# An antibody Fv against the THUMP domain of RNA methyltransferase K/L

The starting design was an antibody Fv modelled against the THUMP domain of ribosomal RNA large subunit methyltransferase K/L from Aeromonas salmonicida. Nothing was measured experimentally; all structures and binding effects are computational predictions.

Target sequence: IGYKACLWSRFASRIVLVLSEFQMNDDLDLYLGAHTIPWEEHFSGTSTIAVDFTGTNPAIRNTQYGALKIKDAIVDRFTKRGHVRPDVDKKAPDIRIMAHLGKGKANITLDL

Starting design: VH: QVQLVQSGAEVKKPGSSVKVSCKASGGTDDFPFDSWVRQAPGQGLEYLGWIFVDYGLTKYNEKFKGRVTITADKSTSTAYMELSSLRSEDTAVYYCARSKQEPGFGPPLDYWGQGTMVTVSS VL: DVVMTQSPLSLPVTLGQPASISCRSSQSLLLSSGISALYWFQQRPGQSPRRLIYKASNRDSGVPDRFSGSGSGTDFTLKISRVEAEDVGVYYCMQNLFFPPTFGQGTKLEIK

Modelled complex:
Amino acid sequence: IGYKACLWSRFASRIVLVLSEFQMNDDLDLYLGAHTIPWEEHFSGTSTIAVDFTGTNPAIRNTQYGALKIKDAIVDRFTKRGHVRPDVDKKAPDIRIMAHLGKGKANITLDL
Amino acid sequence: QVQLVQSGAEVKKPGSSVKVSCKASGGTDDFPFDSWVRQAPGQGLEYLGWIFVDYGLTKYNEKFKGRVTITADKSTSTAYMELSSLRSEDTAVYYCARSKQEPGFGPPLDYWGQGTMVTVSS
Amino acid sequence: DVVMTQSPLSLPVTLGQPASISCRSSQSLLLSSGISALYWFQQRPGQSPRRLIYKASNRDSGVPDRFSGSGSGTDFTLKISRVEAEDVGVYYCMQNLFFPPTFGQGTKLEIK
């Protein structure tokens, strides 16, 4: 789909899909930014997910909180659209979401 | 096309409150932000805050935090802005505007209501 | 708050002649995507504002092609290639990268 801005991972020939990059100052911005992503176009609500979150700032002081905000945005998006919401499986998810917070920006990618 | 119809003009005394309504029609699902902007007579535009109507999340300009409250009723597609402790300098036309949700941006104010004149006089 | 400065504040123009309005932001409005979070609005006498240009250079639907926006980062321009009678009004630039969104002072365009 949106692979024009995708970076070819040099590690183990891995390909990731950059879903969104956006400026943010606080947890509300993170949630709303993640909520804009059309998650339902990328995977089914019957899939299991895991969110890997790195980076911190004053408003998001630990990565578990950041991961939770993104997971909430995903679940809320599926629910709003009338879909079955995805369950979390930290060990063996069907879909892995990676998020990085740095320099006032959030970068959200999907591991293919 | 989204259309926004606001409640009628109001005359208020200092110290009172005003509540302006904004009824949305058309394809409103794609425009979940309801923003409020005011314009004092002969002056420019000043942003008050927004509500994300889907979940009732709000954000207010700190200048007005404590005096402004924005709410929404999804069943009637109507948003409300209430401004309390009115002063003469709050005399203005109050506009609602609906916006798309776009990551990394605030509301871009896609569609505007007709405006509601609020006059605060002693 | 980000200060938006417009020039000129009063712009008398002869019908059929071009008009140009400058807008300067106290902070860069440039996102990593290359998009600038800058918008232009027209307010005709007695009417509510109407958005003309989004993201610095994109015309909204129904806006005549004599209107064009340009610029990036901190310096932006709205041009009207040939001014018509219905173009009379006040023009505002706005930024929405930083909360709260802020507007320029307005430029009053009038026919000589």

Binder residues are marked HC (heavy chain) or LC (light chain), and unmarked residues belong to the target. Numbering is sequential along each chain.

The heavy chain lay across a helical face of the target. HC F33, HC W50, HC F52 and HC L57 covered a hydrophobic patch formed by L28, Y31 and L32. Beside it, HC Y55 and HC Q101 hydrogen-bonded to H35, while salt bridges joined HC D54 to K80 and HC K59 to D26 and D29. Toward the neighbouring strand, HC P103 rested against F22 and T36, and LC L97 against Q23.

## The strand edge and the K80 rim

LC L97->N, in CDR-L3, was predicted to be harmless but no improvement. The leucine had lain against target Q23, which the asparagine only grazed. HC F105 picked up contacts with Q23 and M24, possibly compensating, and packing around H35 was rearranged. The starting design remained the incumbent, the design on which each new mutant was built.

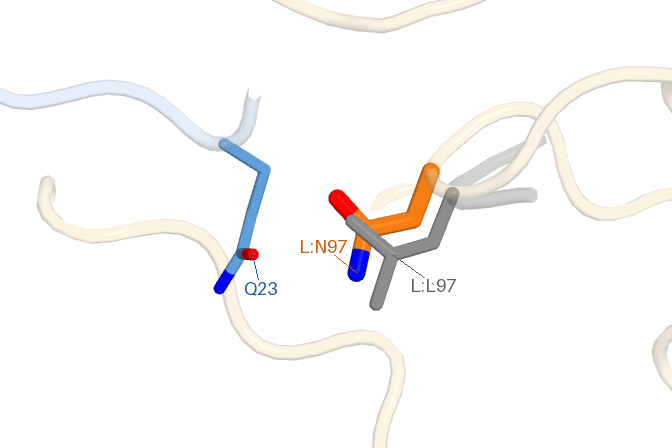
LC L97->N beside target Q23, with the old side chain in gray, the new one in orange and the target in blue. In every panel, a dashed line is a polar contact in that particular model; the text follows the consensus of the predictions, so the two can differ.

HC D54->Y, in CDR-H2, gave a large predicted loss. The aspartate had formed a salt bridge with target K80, and the mutant could not be placed reliably on the target. A neutral ring cannot replace that charge pairing, which may have mattered in this background.

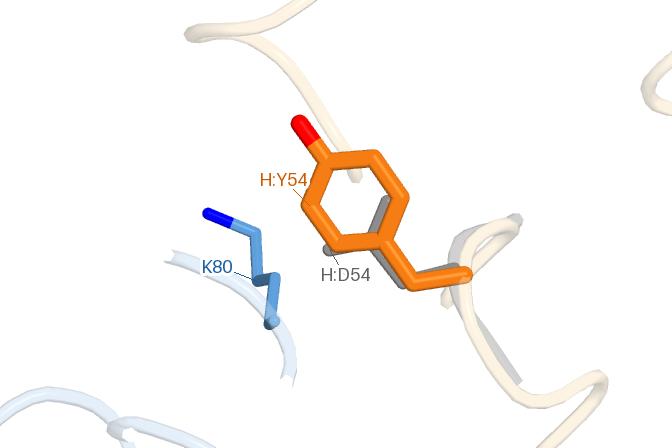
HC D54->Y with target K80.

## CDR-H3 and the loops around it

HC Q101->L / HC P103->E / LC A37->G underperformed badly in silico. Leucine could not make the glutamine's hydrogen bonds to H35 and the L32 backbone, and glutamate put a charge where proline had met F22 and T36. LC A37 had no steady contact. No dependable pose emerged, and any of the substitutions could have been responsible.

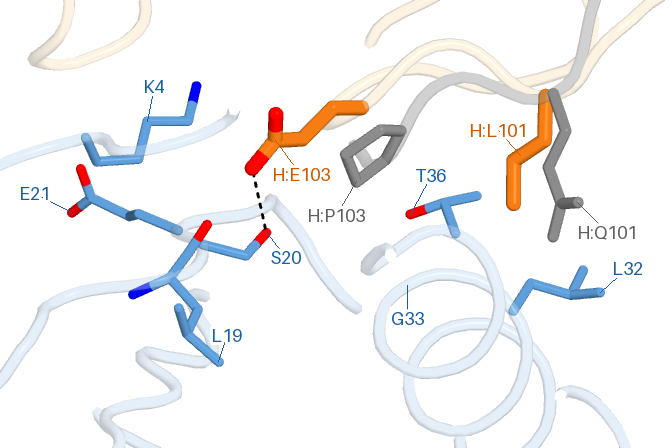
HC P103->E and HC Q101->L, with target residues including S20, E21, L32 and T36.

HC L57->I / HC G104->N / LC S32->Y was far inferior by the score. HC L57 had fitted against L28 and Y31, whereas HC G104 and LC S32 had only skimmed the strand around E21 to Q23. Altered branching on the patch or extra bulk by the strand might explain the result, but the mutant's placement was too uncertain to tell.

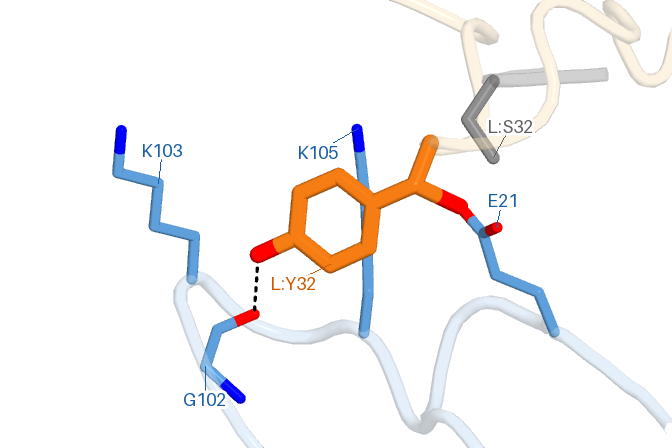
LC S32->Y with target E21, G102, K103 and K105.

HC G104->S alone was predicted to be very harmful. The glycine had made only glancing contact with F22 and Q23, and the mutant had no trustworthy pose, so contacts explained little. The loop may have depended here on glycine's small size or backbone freedom.

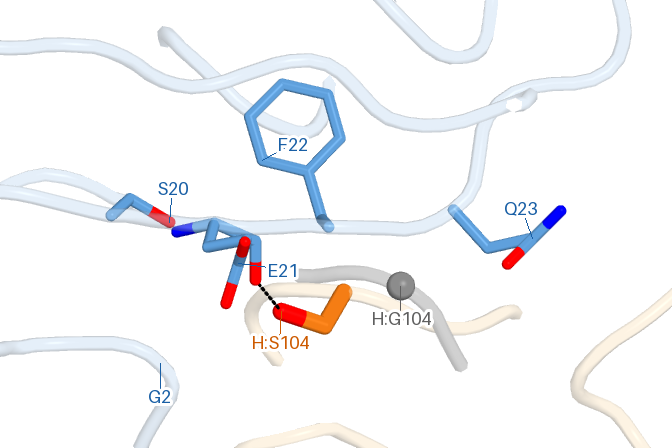
HC G104->S with target G2 and S20 to Q23.

A large predicted loss followed HC D54->Y / HC Q101->E / LC S33->N. The mutant gave up the charge that paired with K80 and turned the amide beside H35 into an acid; LC S33 had made no steady contact. Its binding mode was unresolved, and the companion substitutions evidently did not rescue HC D54->Y.

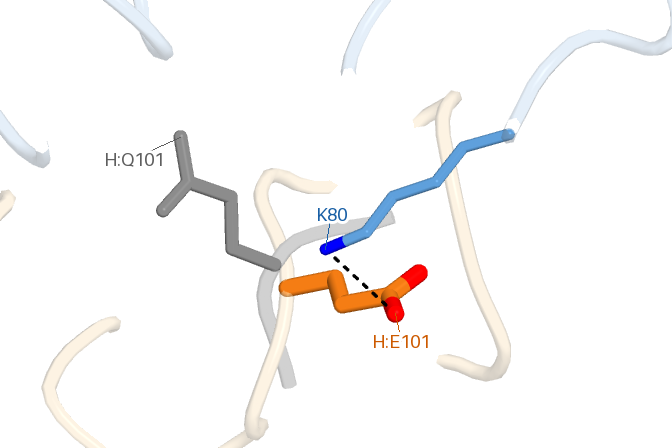
HC Q101->E with target K80, the old binder laid onto the new pose.

HC D54->Y / HC K100->E / HC Q101->E underperformed the incumbent by a wide margin. HC K100 had not engaged the target steadily, but reversing its charge next to another new acid made CDR-H3 considerably more negative. With no credible complex, that effect could not be separated from removal of the K80 salt bridge.

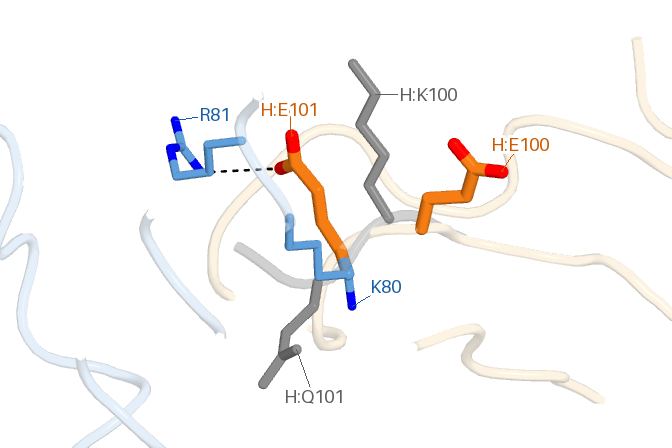
HC Q101->E and HC K100->E with target K80 and R81, the old binder overlaid on the new pose.

For HC D54->Y / HC Q101->P / HC G104->N, the predicted loss was again large. Besides removing the acid facing K80, it took away the side chain that hydrogen-bonded to H35 and L32. Adding a proline and replacing a glycine could also have reshaped CDR-H3, although no firm pose was available to show this.

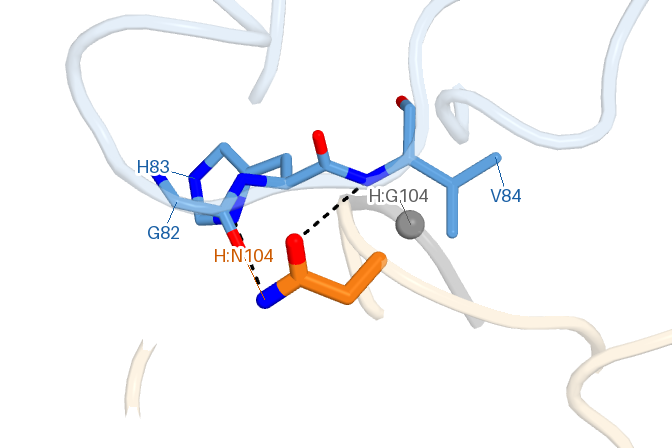
HC G104->N with target G82, H83 and V84, the old binder superposed on the new pose.

HC P108->G outperformed the incumbent in silico and was carried forward. Neither residue at this CDR-H3 position touched the target steadily, so direct contacts did not explain the gain. Releasing proline's backbone constraint may have let the loop settle more favorably.

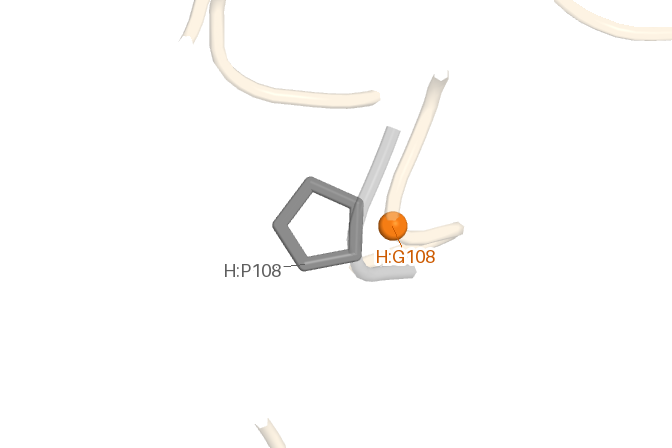
HC P108->G, with no target residue near enough to be drawn.

## CDR-L1 and the helical face

HC G104->N / LC L31->F / LC I35->E was predicted to be neutral and was not kept. Unlike the leucine, LC F31 reached the target, lying against E21, F22, Q23 and K105. HC N104 only brushed the strand, LC E35 lacked the isoleucine's faint contact with G2, and HC P103 lost its packing against T36. The added contact brought no net benefit, but HC G104 proved replaceable in this setting.

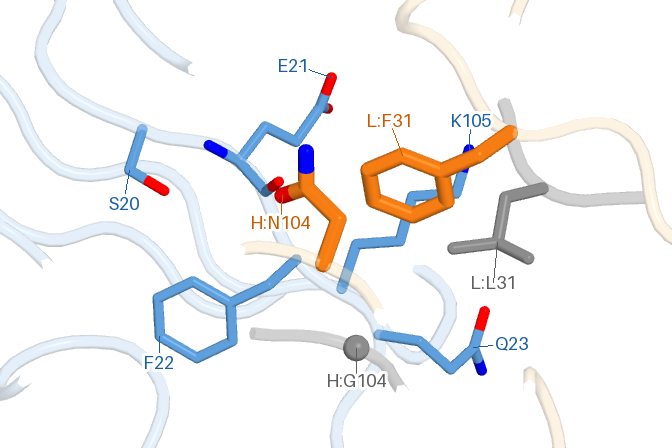
LC L31->F and HC G104->N with target S20 to Q23 and K105.

HC W50->M / LC S32->Q / LC K55->Y was inferior by the score. The tryptophan had covered L28 and L32, whereas methionine scarcely reached L32, and HC Y55 lost its hydrogen bond to H35. LC Q32 gained a hydrogen bond to E21, other contacts appeared at Y31, T36 and N25, and LC Y55 stayed out of the interface. Losing the broad aromatic surface plausibly outweighed these additions.

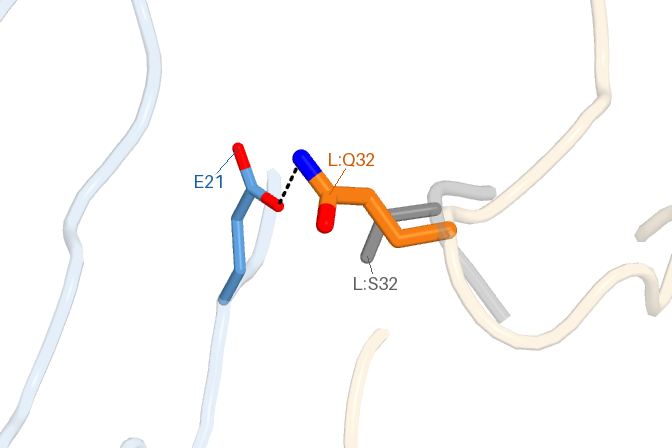
LC S32->Q with target E21, the old binder laid onto the new pose.

HC Q101->L / HC P103->I / HC F105->L was predicted to be strongly harmful. It removed the glutamine's hydrogen bonds to H35 and L32 and replaced a proline that now lay against Y3, F22 and T36; HC F105 had no steady contact. The complex could not be modelled with confidence. Both mutants carrying HC L101 fared poorly, consistent with a need for polarity there, though neither isolated it.

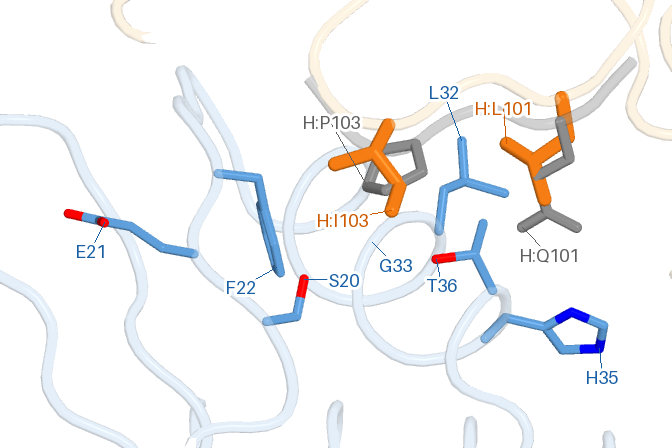
HC P103->I and HC Q101->L, with target residues including F22, L32, H35 and T36.

HC D54->Y / HC Q101->E / LC L31->K produced a large predicted gain and became the incumbent. HC Y54 exchanged the salt bridge for packing against H35 and K80. HC E101 retained the contacts with H35 and T36, lost the bond to the L32 backbone, and formed salt bridges with R77 and R81. LC K31, where leucine had made no steady contact, bound both the carboxylate and the backbone of E21.

The backbones of HC G104 and LC S32 also gained hydrogen bonds to S20 and E21 respectively, while some packing on L28, L32 and D76 was lost. Complementary charges on both sides of the site probably helped. However, the same HC pair had appeared earlier in mutants with large predicted losses, so its value seemed to depend on context, perhaps on LC K31, HC G108 or both.

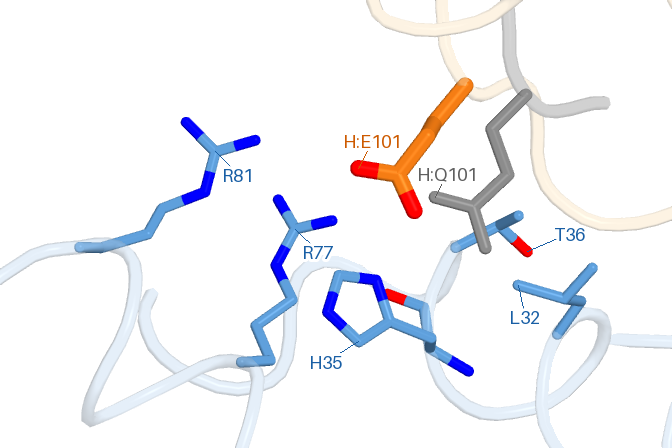
HC Q101->E with target L32, H35, T36, R77 and R81.

HC D110->E / LC L30->Q / LC S33->N was superior by the score, and all three substitutions were retained. None of the new residues, in CDR-H3 and CDR-L1, held a steady target contact, and of the old ones only LC S33 had grazed K4. The contacts left this gain unexplained; an indirect effect on loop shape was possible.

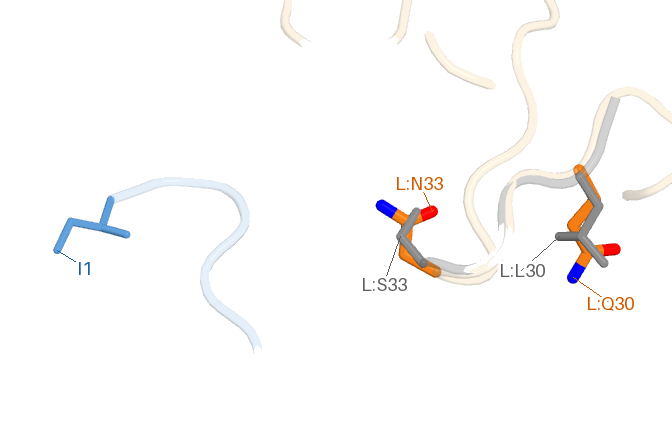
LC S33->N and LC L30->Q with target I1.

## CDR-H2 over the helices

HC Y54->T / HC L57->M / LC S32->N underperformed severely in silico. Threonine lacked the ring that had lain against H35 and K80, and a more flexible methionine replaced the leucine on L28, Y31 and L32. The serine had hydrogen-bonded to E21. Several working contacts were thus altered together, and no reliable pose showed which mattered most.

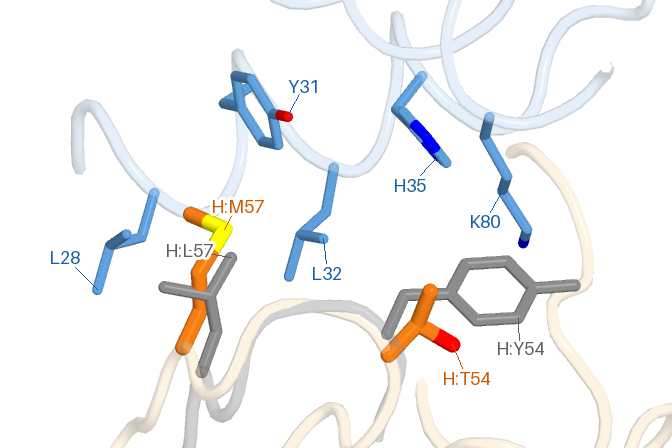
HC L57->M and HC Y54->T with target L28, Y31, L32, H35 and K80.

HC Y55->H / HC L57->W / HC K59->V brought a steep predicted loss. The tyrosine had packed against Y31 and H35 and hydrogen-bonded to H35 and the D76 backbone, a reach histidine would struggle to match. Tryptophan may have crowded the hydrophobic patch, and valine could not pair with D29. These remained inferences, since the mutant's position on the target was uncertain.

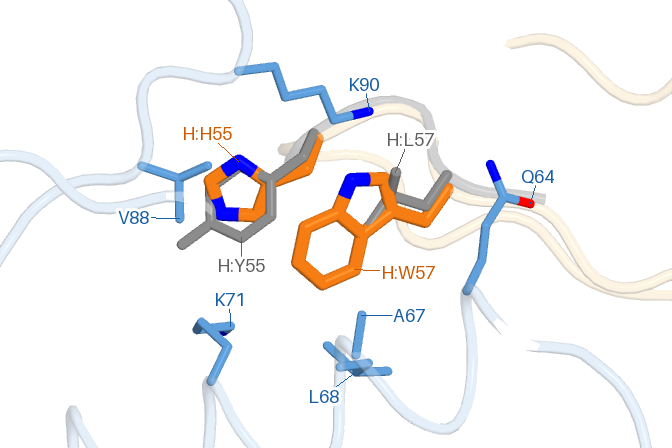
HC L57->W and HC Y55->H with target residues including Q64, L68 and K71, the old binder overlaid on the new pose.

## CDR-H3 between strand and helix

HC G104->L / LC S32->N / LC L97->Y was predicted to be highly harmful. The original residues had lined the strand, with HC G104 hydrogen-bonded to S20, LC S32 to E21, and LC L97 resting on Q23. Every replacement was larger and might have disturbed this close fit, but no convincing arrangement was obtained.

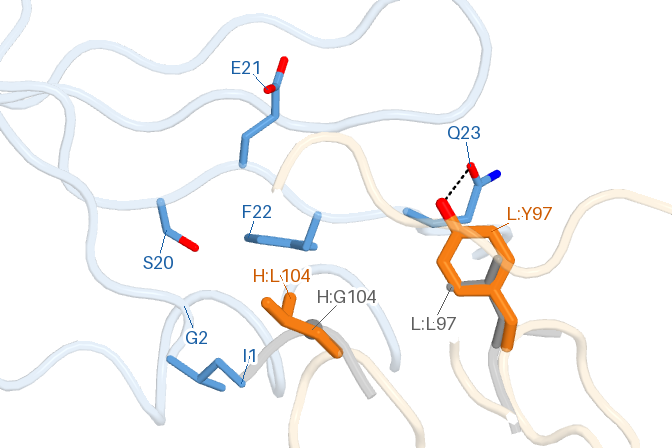
HC G104->L and LC L97->Y with target I1, G2 and S20 to Q23, the old binder superposed on the new pose.

By the score, HC Y54->D / HC E101->K / HC P103->I was greatly inferior. Lysine put a positive charge where glutamate had paired with R77, making repulsion a reasonable suspect. The mutant also dropped the aromatic ring by H35 and K80 and replaced a proline lightly touching S20 and T36 to P38. Its pose was too doubtful to distinguish these effects.

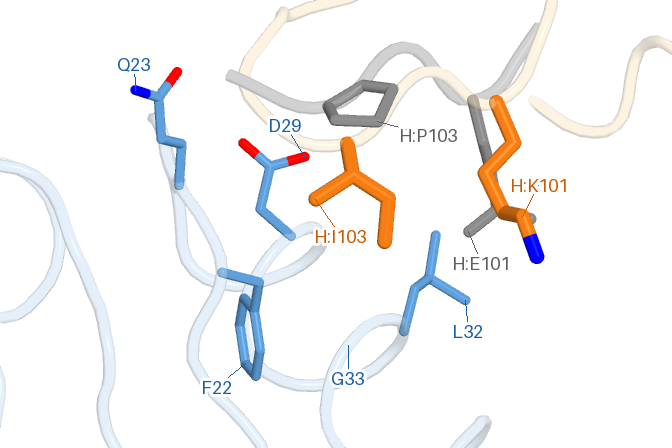
HC P103->I and HC E101->K with target residues including F22, D29 and L32, the old binder laid onto the new pose.

HC E101->S / HC P103->Y / LC S32->Y led to a large predicted loss. Serine had neither the length nor the charge to bridge to R77, and bulky tyrosines replaced the loop proline and the small residue bonded to E21. No well-defined complex resulted, leaving both lost charge pairing and crowding as possible causes.

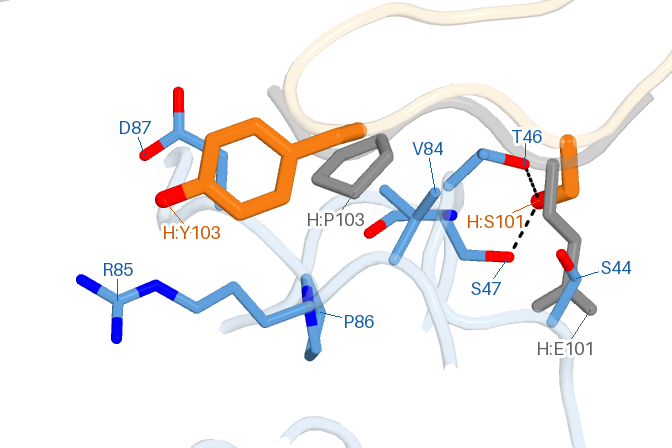
HC E101->S and HC P103->Y with target residues including S44, T46 and R85, the old binder overlaid on the new pose.

## The whole interface

The best design carried HC D54->Y / HC Q101->E / HC P108->G / HC D110->E / LC L30->Q / LC L31->K / LC S33->N. It far outperformed the starting design in silico, and its interface was predicted with confidence.

Final design: VH: QVQLVQSGAEVKKPGSSVKVSCKASGGTDDFPFDSWVRQAPGQGLEYLGWIFVYYGLTKYNEKFKGRVTITADKSTSTAYMELSSLRSEDTAVYYCARSKEEPGFGPGLEYWGQGTMVTVSS VL: DVVMTQSPLSLPVTLGQPASISCRSSQSLQKSNGISALYWFQQRPGQSPRRLIYKASNRDSGVPDRFSGSGSGTDFTLKISRVEAEDVGVYYCMQNLFFPPTFGQGTKLEIK

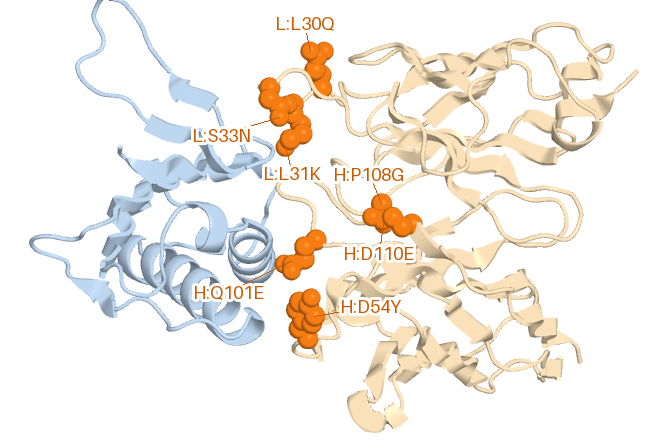
The final complex, with the target in pale blue, the binder in pale orange and side chains that differ from the start as orange spheres.

On the helical face, the predictions favored aromatic and aliphatic cover for L28, Y31 and L32, supplied by HC W50, HC F52 and HC L57. Around H35 they favored rings and hydrogen bonding from HC Y54 and HC Y55, with an acid, HC E101, also reaching R77. HC K59 paired with D29, while framework HC K74 remained near the like-charged K80, a possible liability that went untested.

Along the strand, the preferred design offered polar partners for E21 in LC K31 and LC S32, a backbone hydrogen bond from HC G104 to S20, and packing on Q23 from LC L97 and LC F98. Away from the contacts, HC G108 was the only substitution predicted to help on its own.

The predictions argued against mutants that shrank HC W50, replaced HC L57 or HC P103, enlarged LC S32, or put anything tried other than glutamine or glutamate at HC position 101. These warnings all came from combined substitutions, so none was pinned to one residue. HC G104 was safest left as glycine, although asparagine was tolerated once. Tyrosine at HC position 54 was disfavored alone, and favored only in the company of HC E101, HC G108 and LC K31.